# Tuning a nanobody against a Nocardia YbaB/EbfC protein

The nanobody covers a strand of alternating leucines and acidic residues, plus a neighboring helical patch, on a YbaB/EbfC DNA-binding family protein from Nocardia. All structures and binding effects here are computed, not measured.

Target sequence: MIGEQWAQLEAAAHARLGHIRQLSDDLADIRIRHTAAGGSVTVTVDGAANLLDLELSEYISQMSPTEFARTVTDTAAAAARLALARRAALIEEFNGQMNSQR

Starting nanobody: DVQLVESGGGLVQPGGSLRLSCAASGFTVSSGAMGWFRQAPGKEREFIGAIIGSFGYTFYAVSEWGRFTISRDNSKNTLYLQMNSLRPEDTAVYYCAARGRLRISFLGKFDYWGQGTLVTVSS

Predicted structure:
Amino acid sequence: MIGEQWAQLEAAAHARLGHIRQLSDDLADIRIRHTAAGGSVTVTVDGAANLLDLELSEYISQMSPTEFARTVTDTAAAAARLALARRAALIEEFNGQMNSQR
Amino acid sequence: DVQLVESGGGLVQPGGSLRLSCAASGFTVSSGAMGWFRQAPGKEREFIGAIIGSFGYTFYAVSEWGRFTISRDNSKNTLYLQMNSLRPEDTAVYYCAARGRLRISFLGKFDYWGQGTLVTVSS
């Protein structure tokens, strides 16, 4: 009796740890590549919205410095929003999995 | 052959200023992306800032906003990093990097690298 209850509790704890590890892996793998300004600006961010890469086309030479700064900032902000949305979706899925294991 | 040679490093007191130079040969400083990185002992290499394109658009790491300025002199084919209000935490080897494309990797995926110049900020 007691041994069966401890085994069931241990199995549930291991399953919960497995779901936590999967979420951690999924979050660590988030990469959002977002292109704006007619293809002239592409940014890549991770799941924490850290900027990883910035790629520009030669068209950027036709922008003023002010237009360029605004365009890059807006593109990065859009990429960050997409990354945070993906992060939120993964967390919501994880929460659903935890509830179904009750 | 592309060569990037950093210079101007040394010992400076906290609050001081220092200008680093990166002399380029075999690469035109206005033709792609060039950047500055640093690596303190036991830490990962850190992006400082970059200059990109013929118009010289500049980008800086958020943490370095206002203290560091990137510039270049096309006639001397040289990139500069002006560092002001230096702190002991700025102690690191500083690297110049270049890429022939209009692409900046904040993780440091550049085609050409200099040997580095040591900056020490200490009383």

Numbering is sequential along each chain, without an antibody scheme. The binder's CDR3 loop pairs with the strand, its Leu102, Ile104 and Phe106 forming backbone hydrogen bonds with target Leu56, Leu54 and Leu52, respectively. CDR2 covers the patch around target Ile60, Pro65 and Phe68. Each candidate makes substitutions in the incumbent, the best binder so far, and is compared with it.

## Candidate 1

The substitutions are leucine 102 to aspartate, serine 105 to alanine and phenylalanine 106 to leucine. Leu102 rests against target Leu56 and Glu58, Ser105 grazes target Leu52, and Phe106 spans target Leu51 through Leu54.

Predicted binding is greatly reduced, and no reliable pose emerges. Aspartate may be repelled by target Glu58, though its effect is not isolated.

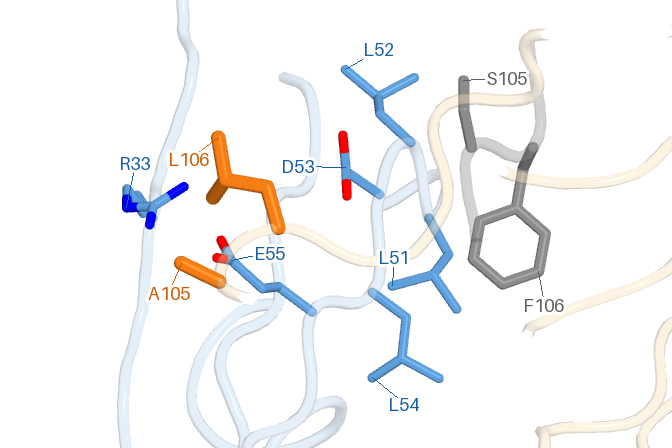
Phenylalanine 106 to leucine and serine 105 to alanine are overlaid on the earlier pose near target Leu51 through Glu55, with old side chains gray, new ones orange and target residues blue. Here and below, any dashes link polar atoms that lie close in one sampled model; the text goes by what most predictions agree on, which may be fewer bonds.

## Candidate 2

This candidate changes tyrosine 57 to valine, isoleucine 104 to tyrosine and leucine 107 to phenylalanine. Tyr57 covers target Ile60, Pro65 and Phe68 and hydrogen-bonds to the target's Met63 backbone. Ile104 pairs with target Leu54, and Leu107 touches target Leu52.

The calculation strongly disfavors the set and cannot place it confidently. Valine may be too short to cover the helical patch.

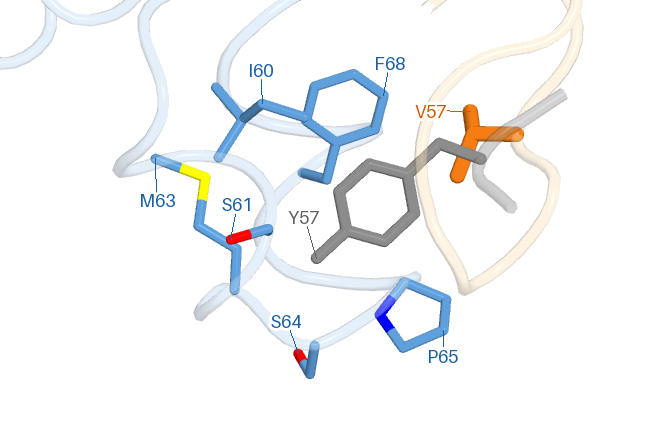
Tyrosine 57 to valine is shown beside target Ile60, Met63, Pro65 and Phe68.

## Candidate 3

Phenylalanine 59 to leucine accompanies isoleucine 104 to arginine and phenylalanine 106 to histidine. All three original residues contact target Leu54, and Phe59 also reaches target Phe68.

The combination is predicted to weaken binding sharply, leaving no dependable pose. Polar side chains plausibly suit the strand's leucines poorly.

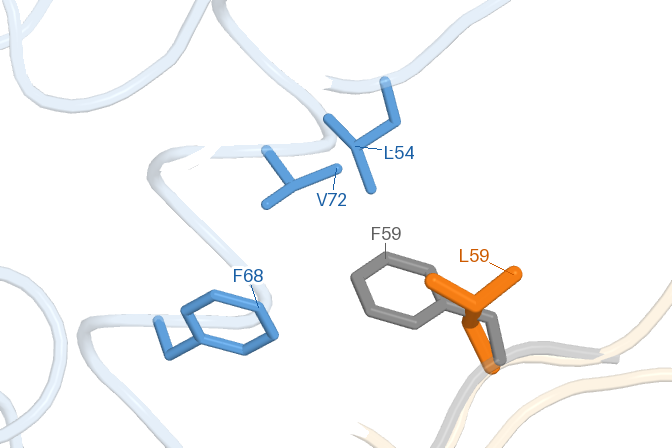
Phenylalanine 59 to leucine is overlaid on the earlier pose near target Leu54, Phe68 and Val72.

## Candidate 4

Tyrosine 57 to phenylalanine, on the helical patch, is paired with phenylalanine 106 to leucine, over target Leu51 through Leu54.

Predicted binding is reduced. Losing a hydroxyl and a ring could cost hydrogen bonding and packing, but the pose is too uncertain to tell.

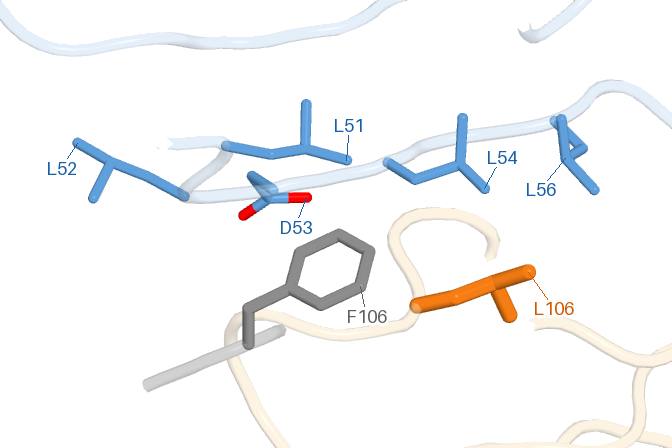
Phenylalanine 106 to leucine is overlaid on the earlier pose near target Leu51 through Leu54.

## Candidate 5

Here the substitutions are arginine 101 to tyrosine, arginine 103 to histidine and serine 105 to tyrosine. The arginines form salt bridges with target Glu55 and Asp53, respectively, although Arg103 also lies near the positive target Arg33. Ser105 brushes target Leu52.

The set is predicted to be highly deleterious. No trustworthy pose results, perhaps because the acidic pair loses its partners.

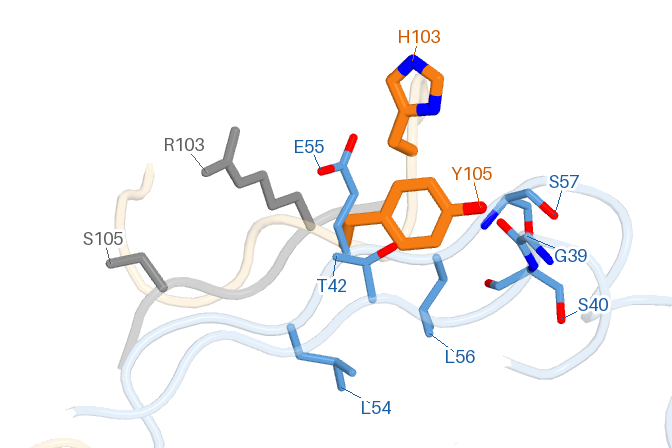
Arginine 103 to histidine and serine 105 to tyrosine are overlaid on the earlier pose near target Leu54 through Ser57.

## Candidate 6

Phenylalanine 55 to glycine joins isoleucine 104 to leucine and phenylalanine 106 to leucine. Phe55 leans on target Ser61, while the other two pair with target Leu54 and Leu52.

Predicted binding is much reduced. Without a credible pose, contacts cannot identify the cause.

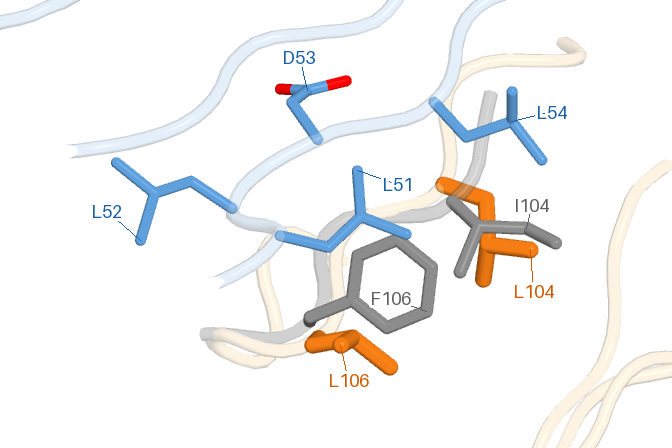
Phenylalanine 106 to leucine and isoleucine 104 to leucine are overlaid on the earlier pose near target Leu51 through Leu54.

## Candidate 7

This candidate takes tyrosine 57 to alanine, phenylalanine 106 to tyrosine and leucine 107 to asparagine. Tyr57 covers the helical patch, and both CDR3 residues contact target Leu52.

It is heavily disfavored by the calculation, and its placement is uncertain. Stripping nonpolar surface from both parts of the interface is a likely cause.

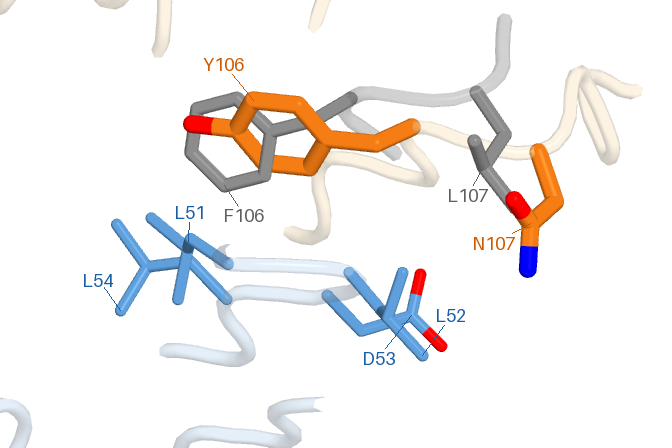
Phenylalanine 106 to tyrosine and leucine 107 to asparagine appear beside target Leu51 through Leu54.

## Candidate 8

Arginine 99 to asparagine joins isoleucine 104 to valine and phenylalanine 106 to leucine. Arg99 has no stable target contact, while the others pair with target Leu54 and Leu52.

Predicted binding is improved, and all three substitutions enter the incumbent. Val104 and Leu106 keep the backbone bonds, with Leu106 packing against only target Leu51 and Leu52. In CDR2, Phe55 gains target Pro65, Tyr57 trades that proline for target Ala69, and Phe59 loses target Phe68. These shifts do not readily explain the gain. Leu106 also appears in three disfavored candidates, so its companions evidently matter.

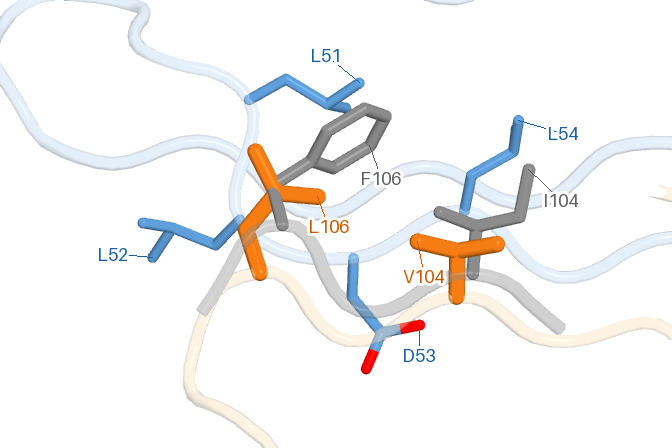
Phenylalanine 106 to leucine and isoleucine 104 to valine appear beside target Leu51 through Leu54.

## Candidate 9

The substitutions are alanine 33 to valine in CDR1, tyrosine 57 to phenylalanine, and lysine 109 to aspartate in CDR3. Only Tyr57 steadily touches the target, at Phe68 and Ala69.

Together they are predicted to strengthen binding and are carried forward. Phe57 contacts target Phe68, and binder Phe55 moves from target Pro65 to Ile60. Val33 and Asp109 make no lasting contact. A less polar ring may suit this patch, but the other two could contribute indirectly.

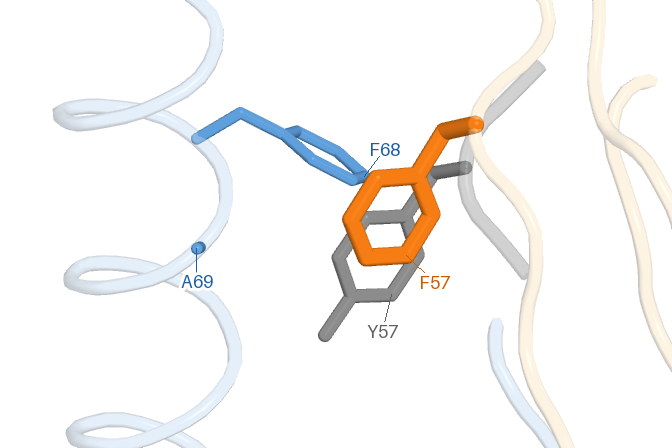
Tyrosine 57 to phenylalanine is shown with target Phe68 and Ala69.

## Candidate 10

Phenylalanine 57 to tyrosine comes with arginine 103 to lysine and leucine 106 to glycine. Phe57 touches target Phe68, Arg103 forms salt bridges with target Asp53 and Glu55, and Leu106 covers target Leu51 and Leu52.

The calculation strongly disfavors this candidate and finds no reliable pose. Glycine may remove packing and loosen the paired strand, while lysine may span the two acids less well.

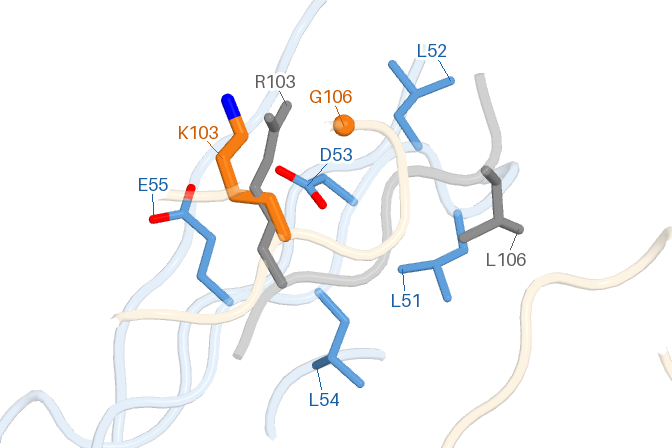
Arginine 103 to lysine and leucine 106 to glycine appear along target Leu51 through Glu55.

## Candidate 11

This set is phenylalanine 57 to tryptophan, arginine 103 to asparagine and serine 105 to tyrosine. Phe57 meets target Phe68, Arg103 engages the acidic pair, and Ser105 skims target Leu52 and Asp53.

Predicted binding is greatly reduced, with the pose unresolved. As in candidate 5, lost charge at 103 or added bulk at 105 could be responsible, and tryptophan may contribute.

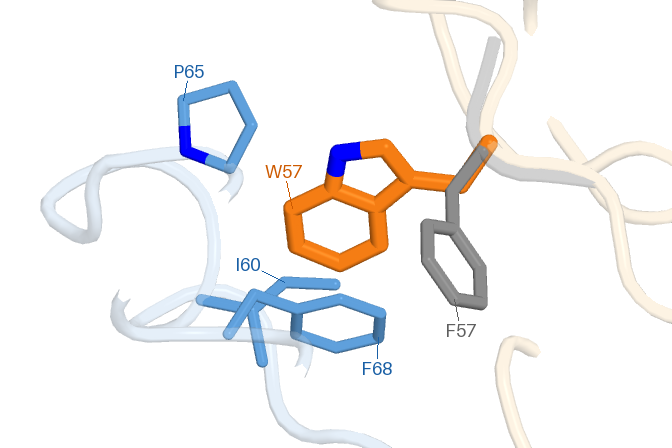
Phenylalanine 57 to tryptophan is overlaid on the earlier pose near target Ile60, Pro65 and Phe68.

## Candidate 12

Phenylalanine 55 to glycine is paired with glycine 100 to arginine. Phe55 lies against target Ile60, whereas Gly100, in CDR3, has no persistent contact.

The pair is predicted to be beneficial and joins the incumbent. Neither new residue steadily touches the target, but binder Phe57 gains target Met63 and Ser64. Removing one ring may let its neighbor settle closer, although an indirect effect of Arg100 is also possible.

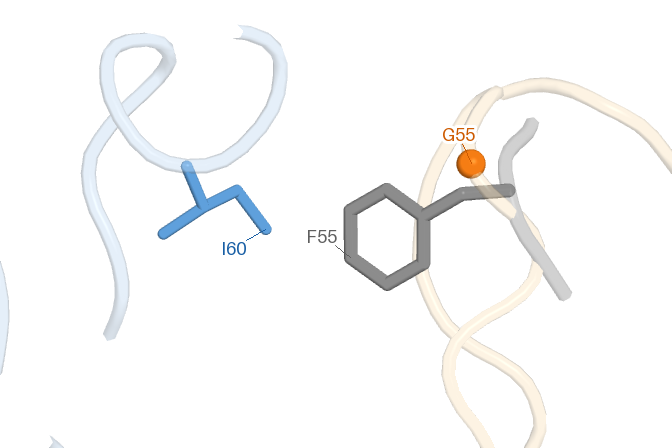
Phenylalanine 55 to glycine is shown beside target Ile60.

## Candidate 13

The substitutions are phenylalanine 57 to tyrosine and leucine 106 to tyrosine. Phe57 now covers target Ile60, Met63, Ser64, Pro65 and Phe68, and Leu106 covers target Leu51 and Leu52.

They are predicted to weaken binding. Tyr106 preserves the strand contacts and binder Phe59 gains target Leu54, but Tyr57 retains only target Phe68. Poorer coverage of the helical patch in this combination may explain the loss.

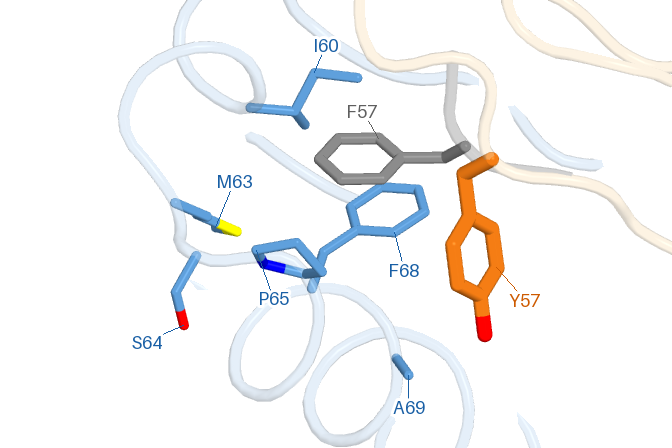
Phenylalanine 57 to tyrosine appears with target Ile60, Pro65, Phe68 and Ala69.

## Candidate 14

Leucine 102 to isoleucine accompanies leucine 106 to phenylalanine and leucine 107 to isoleucine. Leu102 touches target Leu56, Glu58 and Ile60, and the other two share target Leu52.

Predicted binding is reduced. The backbone bonds survive and Phe106 adds target Asp53 and Leu54, but Ile102 loses target Ile60 and Ile107 only grazes target Leu52. Binder Phe57 loses target Met63, while binder Phe59 exchanges target Leu51 for Leu54 and Phe68. Isoleucine branches nearer the backbone than leucine and may fit these two sites less well.

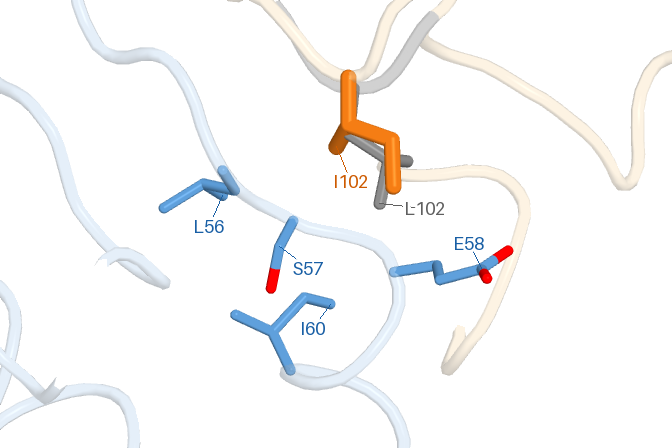
Leucine 102 to isoleucine is shown with target Leu56, Glu58 and Ile60.

## Candidate 15

Two starting residues return through phenylalanine 57 to tyrosine and valine 104 to isoleucine. Phe57 spans the helical patch, and Val104 pairs with target Leu54.

Predicted binding is essentially unchanged, so the incumbent stays. Tyr57 hydrogen-bonds to the backbone of target Ile60 and Met63 but no longer packs against Met63 or Ser64. Binder Ile104 and Phe59 add packing with target Leu54, and binder Ile52 reaches target Phe68. The new bonds may merely repay the cost of taking the hydroxyl out of water.

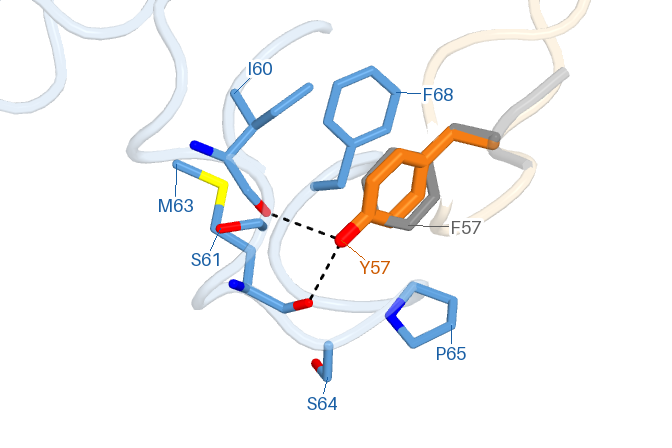
Phenylalanine 57 to tyrosine appears beside target Ile60, Met63, Pro65 and Phe68.

## Candidate 16

This candidate changes serine 54 to threonine, arginine 101 to tyrosine and valine 104 to leucine. Ser54, in CDR2, lacks steady contact, Arg101 brushes target Glu55, and Val104 pairs with target Leu54.

The calculation disfavors it. Thr54 grazes target Ser61 and Leu104 adds packing against target Leu54, while Tyr101 has no stable contact. Losing a positive charge near the acidic strand may outweigh these additions.

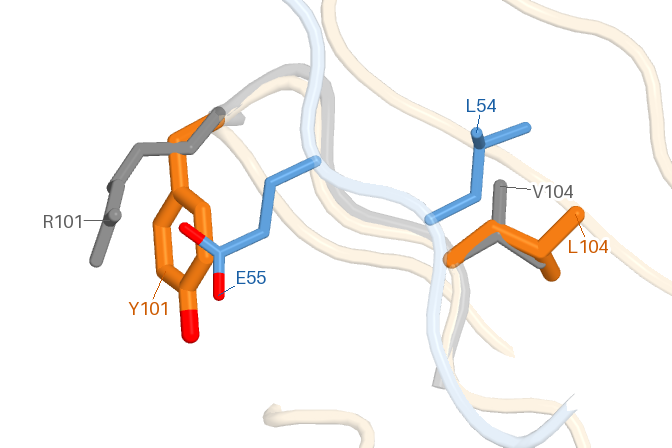
Valine 104 to leucine and arginine 101 to tyrosine appear with target Leu54 and Glu55.

## Candidate 17

Serine 54 to threonine joins phenylalanine 57 to tryptophan and serine 105 to alanine. Ser54 has no regular target partner, Phe57 spans the helical patch, and Ser105 skims target Leu52 and Asp53.

The set is predicted to be deleterious. Thr54 and Ala105 behave like the serines, but Trp57 loses target Ile60 and Met63. The larger ring may fit poorly, even though binder Val104 and Leu106 gain packing with target Leu54 and Asp53, respectively.

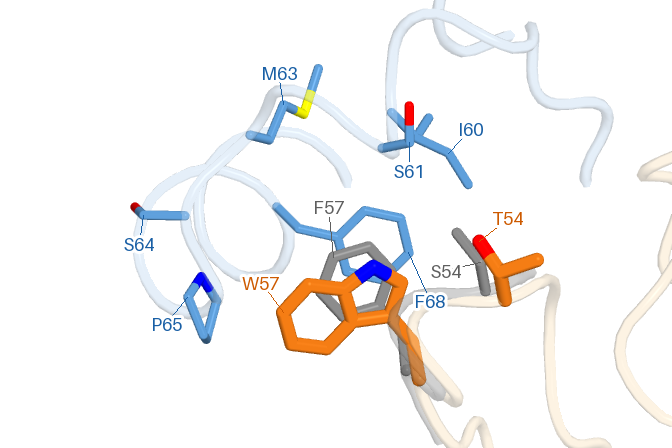
Phenylalanine 57 to tryptophan and serine 54 to threonine appear near target Ile60, Ser61, Pro65 and Phe68.

## What this target wants from a binder

Candidate 12 is the best overall, with predicted binding greatly improved over the start and a moderately confident interface. It carries Val33, Gly55, Phe57, Asn99, Arg100, Val104, Leu106 and Asp109.

Final nanobody: DVQLVESGGGLVQPGGSLRLSCAASGFTVSSGVMGWFRQAPGKEREFIGAIIGSGGFTFYAVSEWGRFTISRDNSKNTLYLQMNSLRPEDTAVYYCAANRRLRVSLLGDFDYWGQGTLVTVSS

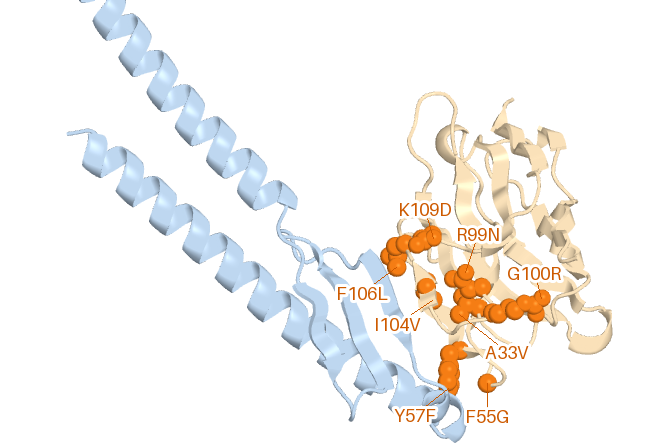
The final complex shows the target in pale blue and the binder in pale orange, with side chains that differ from the start as orange spheres.

The predictions favor backbone pairing from binder positions 102, 104 and 106 to target Leu56, Leu54 and Leu52. The preferred side chains there are nonpolar: leucine at 102 and 106, as at neighboring 107, and valine or isoleucine at 104. Binder Arg103 complements target Asp53 and Glu55. On the helical patch, they favor a single aromatic ring at binder position 57, either phenylalanine or, alongside Ile104, tyrosine. Binder Ile52 and Phe59 add nonpolar contacts with target Leu56 and Leu51.

The calculation disfavors combinations that remove binder Arg101 or Arg103, put charged or strongly polar residues against the target's leucines, place tyrosine at 105, or give 57 a small side chain or tryptophan. Because every candidate carries several substitutions, these preferences for individual positions remain inferences.